Mutating a nanobody against a metallopeptidase family protein

The target was a metallopeptidase family protein from Bacteria candidate phyla.

Target sequence: MDHKDFETLIADAVNSLPQSIRDKIRNVAFLVDENTMGNLLGLYHGVPNTHKPLYHPFLPDTITIYRKTIEQEARSAGEQLEKVVKRVVWHEIGHHLGFGEKKIRELEKKWAKEERI

Starting nanobody, numbered sequentially along the chain: EVQLVESGGGVVQPGGSLRLSCAASGFTSSIDYMYWYRQAAGIERELIASINSDGRAIYVDSVKGRFTISRDNSENTMYLQMNSLRAEDTGLYYCASLRIINPETLAGFEYWGQGTLVTVSS

Predicted complex (target, then binder):
Amino acid sequence: MDHKDFETLIADAVNSLPQSIRDKIRNVAFLVDENTMGNLLGLYHGVPNTHKPLYHPFLPDTITIYRKTIEQEARSAGEQLEKVVKRVVWHEIGHHLGFGEKKIRELEKKWAKEERI
Amino acid sequence: EVQLVESGGGVVQPGGSLRLSCAASGFTSSIDYMYWYRQAAGIERELIASINSDGRAIYVDSVKGRFTISRDNSENTMYLQMNSLRAEDTGLYYCASLRIINPETLAGFEYWGQGTLVTVSS
């Protein structure tokens, strides 16, 4: 899958979130990493750095999406790439929104159940 | 392929000037924000300046008044004019960009260049 097509899957995943969730998202950027970091599929980094100048409302939280690891997971599981990307993106958005581990698991189950239809 | 390529780094004496460029290619839509970061050896990468698509710039205090960020949206190119350079300005200077994919959420894609080396030595 070429890089441009992969970004489209991420954008579609964000745009597919319920409106009530999308209304809560603020200042998040995705970095598509072509390298691997162990078995990580995605990584949220959203700790505001108080040493950063406070005049930087344009520095978003970063979600790194590990493309090759996601592609391998989809192949291994026999799952559509779009579904794996969506699951990873939604999980990391959960962290951005400050949801606890239990709530993120609930959201993942709800969204996975909805896609079986 | 999206690419950011920095250029213009070099060796300069204290008090000297350099002009850095960052050429962006492979974008299918406009670039909303562009940034300059720098990294001295053994130190975490730090933001030094940013500019939005309207040309509004923000600087960290250590470079304010000495550095000027600008951009040419028609060429997708960003510049950093660095004046009154000091030894502590030595480092690897990175270009970064943010492309907004959802204006409602301000969700976007972030891209990085490989950096250009600036050495300020007496």

All structures and binding outcomes here were computed, not measured.

1. The first candidate carried Y33F/Y35T in CDR1, and the predicted verdict was a loss against the starting design. Binder Tyr33 had made no steady contact, while Tyr35 had only grazed target Phe58. The mutant could not be placed reliably on the target, so the contacts left the loss unexplained.

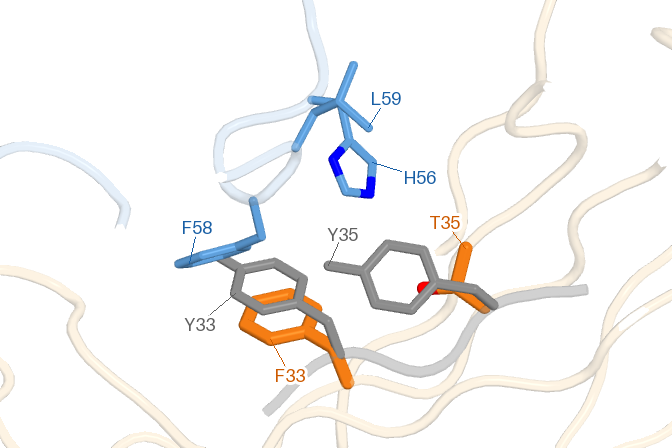
Y33F/Y35T near target His56, Phe58 and Leu59, with old side chains in gray, new ones in orange and target residues in blue. Only one of the repeated predictions is pictured each time, with dashes for its possible hydrogen bonds; some don't hold up in repeat predictions, and the text doesn't count them.

2. The predicted affinity with Y59F/L98P trailed far behind that of the starting design. Binder Tyr59 in CDR2 had lacked a steady partner, whereas Leu98 in CDR3 had rested against target Ala29. No dependable pose emerged. Proline restricts the backbone and may have distorted CDR3, though it was not tested alone.

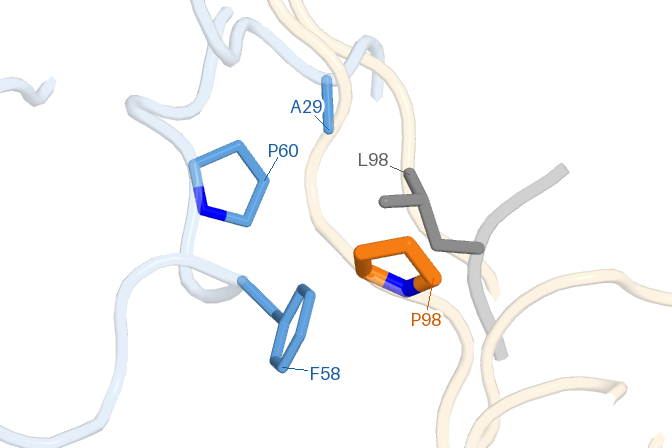
L98P, laid onto the earlier design's pose, with target Ala29, Phe58 and Pro60.

3. Taken as a pair, Y33L/I58F appeared to disfavor binding in the model. Binder Ile58 in CDR2 had packed against target Phe58, and Tyr33 had no regular contact to lose. The new complex was too uncertain to show how an aromatic ring sat in isoleucine's place.

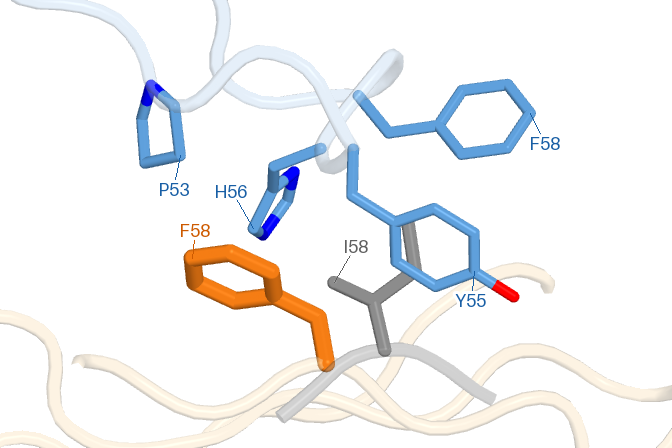
I58F beside target Pro53, Tyr55, His56 and Phe58.

4. With A107M/F109W in CDR3, the binder was predicted to be looser than the starting design. Binder Ala107 had brushed target Val28, and Phe109 had nestled among target Glu7, Ile10, Phe30 and Val32, where a helix meets a strand. Larger side chains may have crowded this site, but no reliable pose confirmed it.

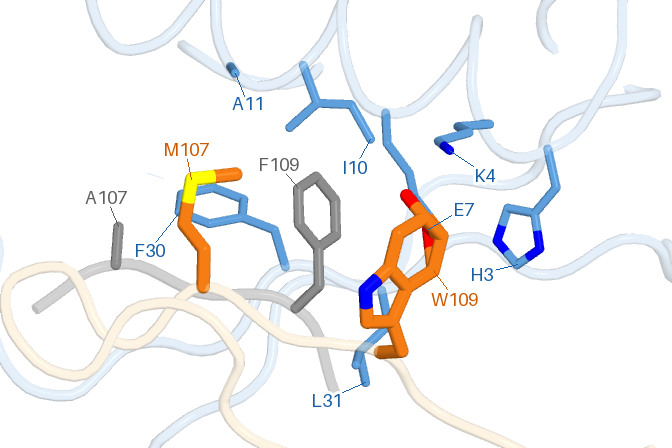
A107M/F109W with target His3, Lys4, Glu7, Ile10, Ala11, Phe30 and Leu31.

5. The binder with N102V/F109M was a stronger predicted hit than the starting design. In CDR3, Val102 traded asparagine's hydrogen bond to target Asn15 for packing against Ala11, Val14 and Asn15, a partly nonpolar helix face that plausibly suited valine. Flexible Met109 kept phenylalanine's contacts except target Val32, and binder Glu104 gained a salt bridge to target Arg22. Both mutations were carried forward in what became the current lead.

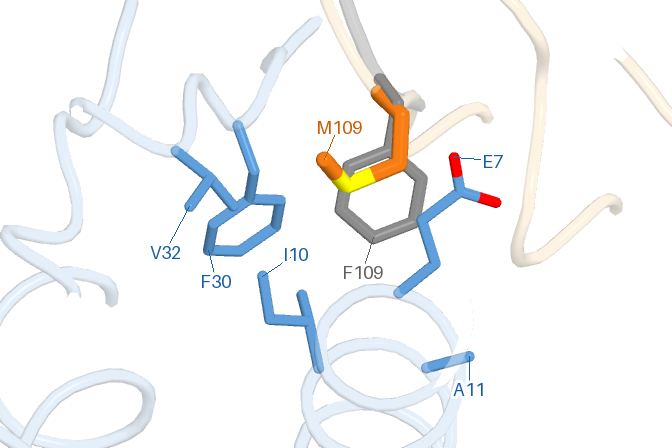
F109M among target Glu7, Ile10, Ala11, Phe30 and Val32.

6. For I58Y/L106G, the computed verdict was a gain. In the current lead, binder Ile58 had touched target His56; Tyr58 instead lay against Pro57 and Phe58, whose rings are natural partners for an aromatic side chain. Gly106 in CDR3, like the leucine before it, only skimmed target Val28. Binder Tyr35 and Tyr37 also picked up target Leu59, and binder Leu47 reached target Phe58. Both mutations were kept.

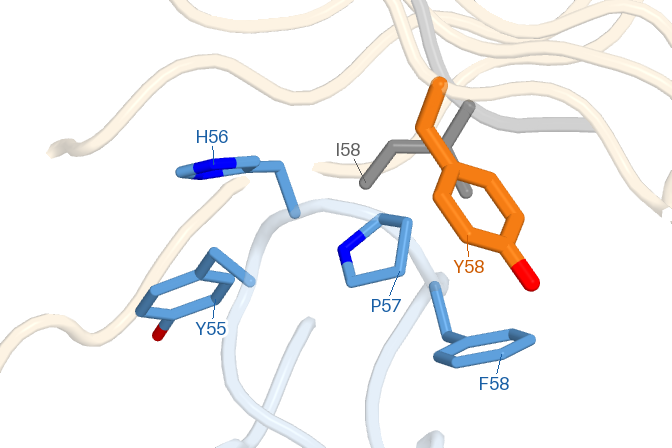
I58Y alongside target Tyr55, His56, Pro57 and Phe58.

7. The modelled affinity with T105V/E110L in CDR3 roughly equalled that of the current lead. Binder Val105 preserved threonine's packing against target Arg22 and Ile25. Leu110 gave up glutamate's hydrogen bond to target Thr62, but kept the backbone bond to Phe30 and touched Ala29 as well as Leu59. New packing may have offset the missing bond. Neither mutation was adopted from this candidate.

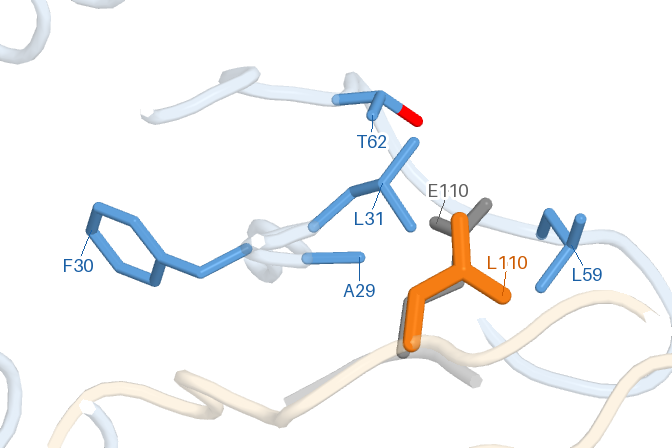
E110L with target Ala29, Phe30, Leu31, Leu59 and Thr62.

8. Together, R99K/E110R appeared to weaken predicted binding. Lys99 in CDR3 maintained arginine's salt bridge to target Glu7. Binder Arg110 kept only the backbone bond to target Phe30, losing Leu59 and Thr62, and binder Tyr35 and Tyr37 also let go of Leu59. A long, positive side chain may have fitted poorly beside that nonpolar loop residue.

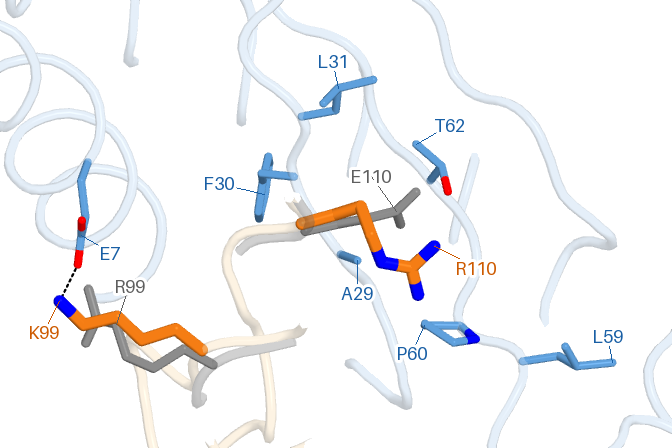
R99K/E110R with target Glu7, Ala29, Phe30, Leu59 and Thr62.

9. The G106W/M109Y candidate was computed to bind far more loosely than the current lead. Binder Gly106 had hardly met target Val28, while Met109 had leaned on target Glu7 and Phe30. Both replacements added bulky rings, but without a trustworthy pose, crowding remained a guess.

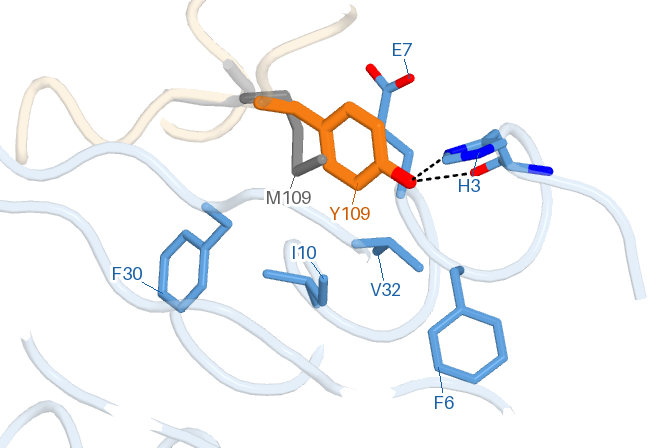
M109Y near target His3, Phe6, Glu7, Ile10, Phe30 and Val32.

10. I100L/V102Y made a far weaker predicted hit than the current lead. Position 100 in CDR3 had no steady contact before or after. Binder Tyr102 left valine's patch on target Ala11, Val14 and Asn15 to pack and hydrogen bond with Arg22, and binder Ile101 lost target Glu7. The ring was perhaps too large for the original spot.

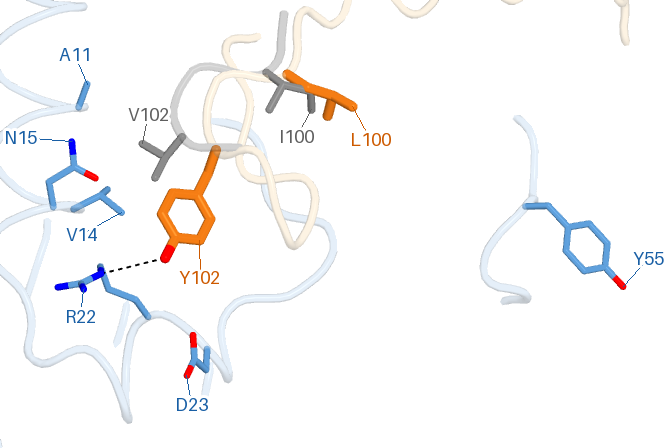
I100L/V102Y with target Ala11, Val14, Asn15, Arg22, Asp23 and Tyr55.

11. The predicted verdict on T105Y/E110F was a large loss. Binder Tyr105 stayed on target Arg22 and hydrogen bonded to Gln19, but lost Ile25. Phe110 retained only the backbone bond to target Phe30. The nanobody shifted and shed contacts with target Pro57 and Phe58, suggesting that it could not accommodate both rings in its former position.

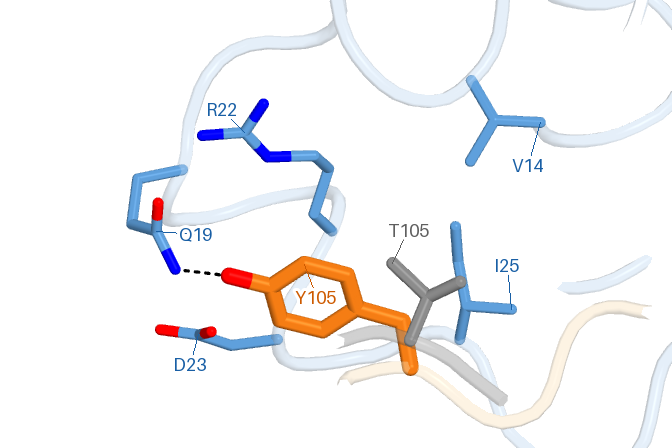
T105Y near target Val14, Gln19, Arg22, Asp23 and Ile25.

12. The affinity expected from Y58A/V102L fell far short of the current lead's. Binder Leu102 touched the same helix residues as valine, but Ala58 lost tyrosine's packing against target Pro57 and Phe58. Binder Tyr35 and Ser50 lost contacts with those residues too. Removing the ring seemed the likelier cause, although leucine could have contributed.

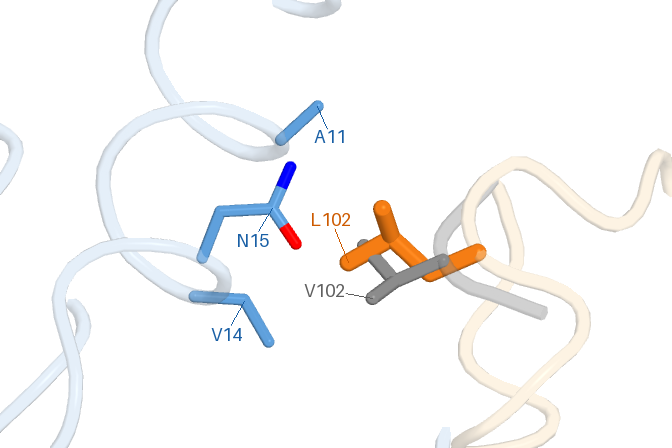
V102L beside target Ala11, Val14 and Asn15.

13. In combination, G108S/E110L appeared to favor binding in the model. Ser108 in CDR3 preserved glycine's backbone hydrogen bonds to target Val28 and Phe30. Binder Leu110 held on to target Phe30 and Leu59 while giving up Thr62, and binder Tyr33 lost target His56. Leucine plausibly suited its nonpolar neighbor, but it had also featured in a neutral candidate, and the contacts did not clearly explain the gain. Both mutations joined the current lead.

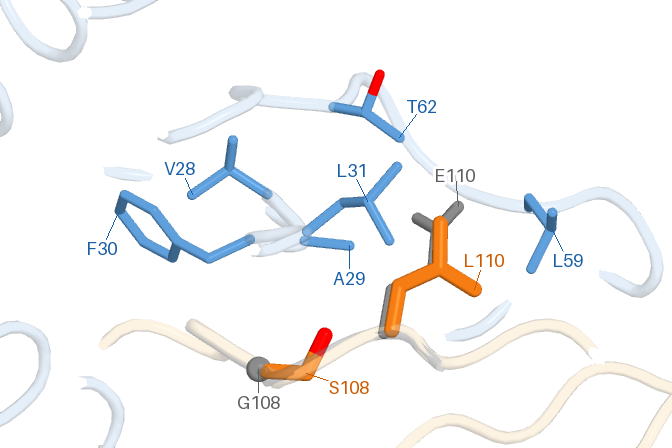
G108S/E110L with target Val28, Ala29, Phe30, Leu31, Leu59 and Thr62.

14. With M109W/L110Y, the prediction was a much looser binder than the current lead. Binder Met109 had sat against target Glu7, Ile10 and Phe30, while Leu110 had bonded to the Phe30 backbone and touched Leu59. No convincing pose was found. Two adjacent large rings may have disrupted the pairing with the target strand.

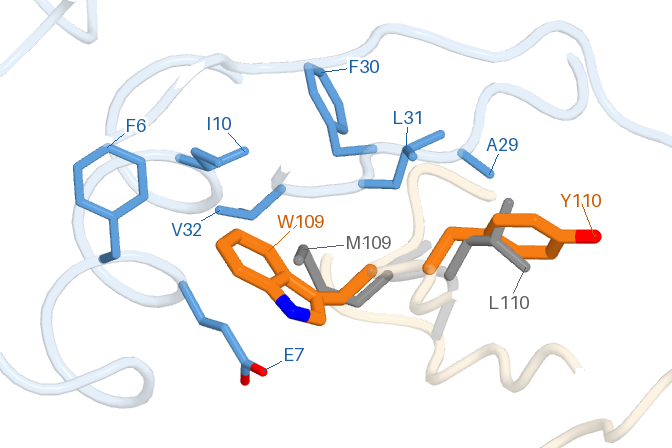
M109W/L110Y near target Phe6, Glu7, Ile10 and Ala29 through Val32.

15. The candidate with A107M/M109Y was modelled as a much weaker hit. Binder Met107 packed against target Val14 and Phe30, where alanine had made only glancing contacts. Tyr109 hydrogen bonded to the target Glu7 backbone but lost Ile10. Meanwhile, binder Ile101 and Val102 lost target Ala11, and Val102 also lost Val14, so the added bulk may have pushed its neighbors off the helix.

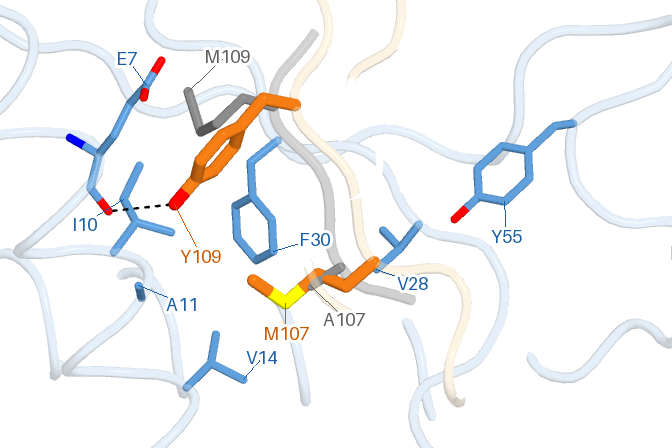
A107M/M109Y with target Glu7, Ile10, Ala11, Val14, Val28 and Phe30.

16. For R99E/S108E, the computed verdict was a large loss. Binder Glu108 retained both backbone bonds and added packing against target Ala29. Glu99, however, replaced the salt bridge to target Glu7 with two negative charges close together. Repulsion was the natural explanation, though the pair did not isolate it.

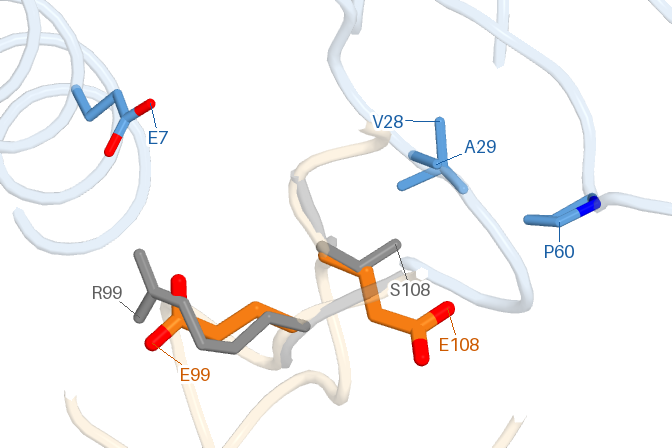
R99E/S108E near target Glu7, Val28, Ala29 and Pro60.

17. The predicted affinity with Y33I/L110R lay far below the current lead's. Binder Tyr33 had by now settled against target Tyr55, a contact that Ile33 lacked. Arg110 kept its backbone bond but lost target Leu59, and binder Leu47, Tyr58 and Trp112 lost contacts along the same loop. The grip on that loop seemed to have loosened broadly.

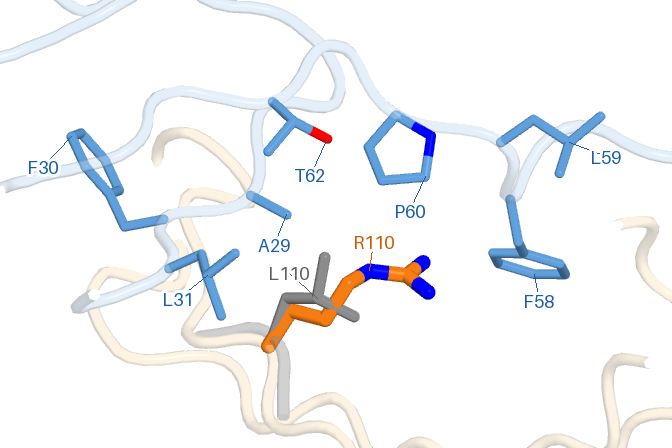
L110R with target Ala29, Phe30, Leu31, Phe58, Leu59, Pro60 and Thr62.

18. Taken together, E104D/L110R appeared to strongly disfavor modelled binding. Asp104 in CDR3 formed a salt bridge with target Arg22, which glutamate had only brushed in the current lead. Binder Arg110 again lost target Leu59, and framework Trp112 moved from Leu59 to target Leu31. The repeated pattern cast suspicion on the arginine.

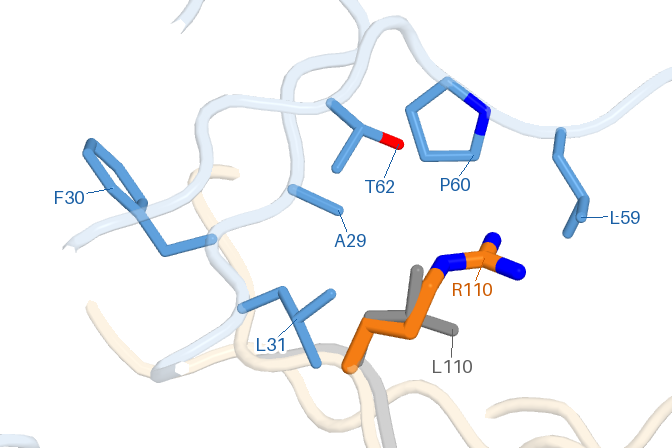
L110R beside target Ala29, Phe30, Leu31, Leu59, Pro60 and Thr62.

19. The Y33F/A107V binder was predicted to be on par with the current lead. Binder Phe33 lost tyrosine's contact with target Tyr55, while Val107 reached beyond alanine to pack against target Val14 and Phe30. Binder Val102 also lost target Asn15. These changes may have cancelled out, and the current lead stayed in place.

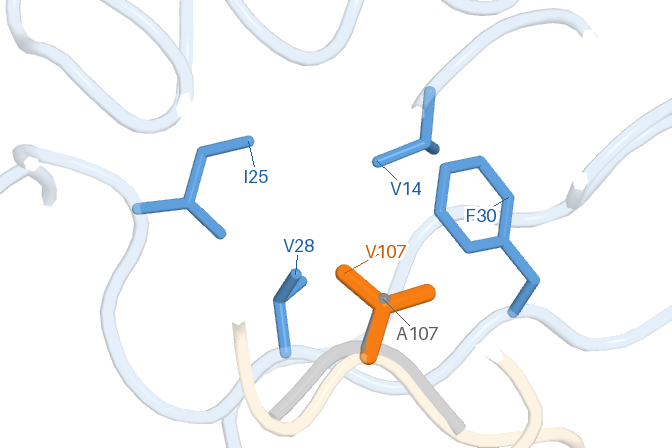
A107V among target Val14, Ile25, Val28 and Phe30.

The best design overall was candidate 13, carrying I58Y/N102V/L106G/G108S/F109M/E110L. It was predicted to bind far better than the starting nanobody, and its interface was modelled with confidence.

Final sequence: EVQLVESGGGVVQPGGSLRLSCAASGFTSSIDYMYWYRQAAGIERELIASINSDGRAYYVDSVKGRFTISRDNSENTMYLQMNSLRAEDTGLYYCASLRIIVPETGASMLYWGQGTLVTVSS

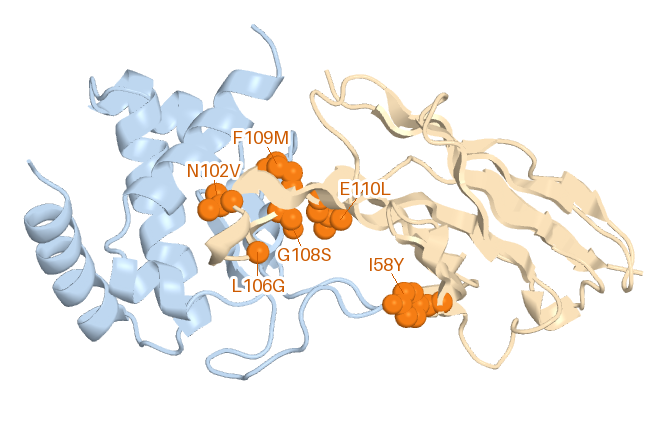
The whole final complex, with the target in pale blue, the binder in pale orange and side chains that differ from the start as orange spheres.

Because mutations came in pairs, the preferences at single positions remained inferences. The predictions favored a CDR3 whose backbone paired with target Val28 and Phe30 through binder positions 108 and 110, best with a small serine and a nonpolar leucine, respectively. Along the target helix, they favored a positive charge at binder position 99 opposite Glu7, flexible methionine at 109, isoleucine at 101 and compact valine at 102. Nearby, binder Thr105 covered target Arg22 and Ile25.

On the target loop from Tyr55 to Pro60, the predictions favored aromatic and nonpolar packing from binder Tyr58, supported by Tyr33, Tyr35, Tyr37, Leu47, Leu98, Ile100 and Trp112. They went against candidates with tryptophan or tyrosine at binder position 109, arginine or an aromatic ring at 110, glutamate at 99, proline at 98, alanine at 58, or much more bulk at 102 and 105 through 107. An added hydrogen bond or salt bridge did not rescue predicted binding when existing packing on the helix or loop was lost.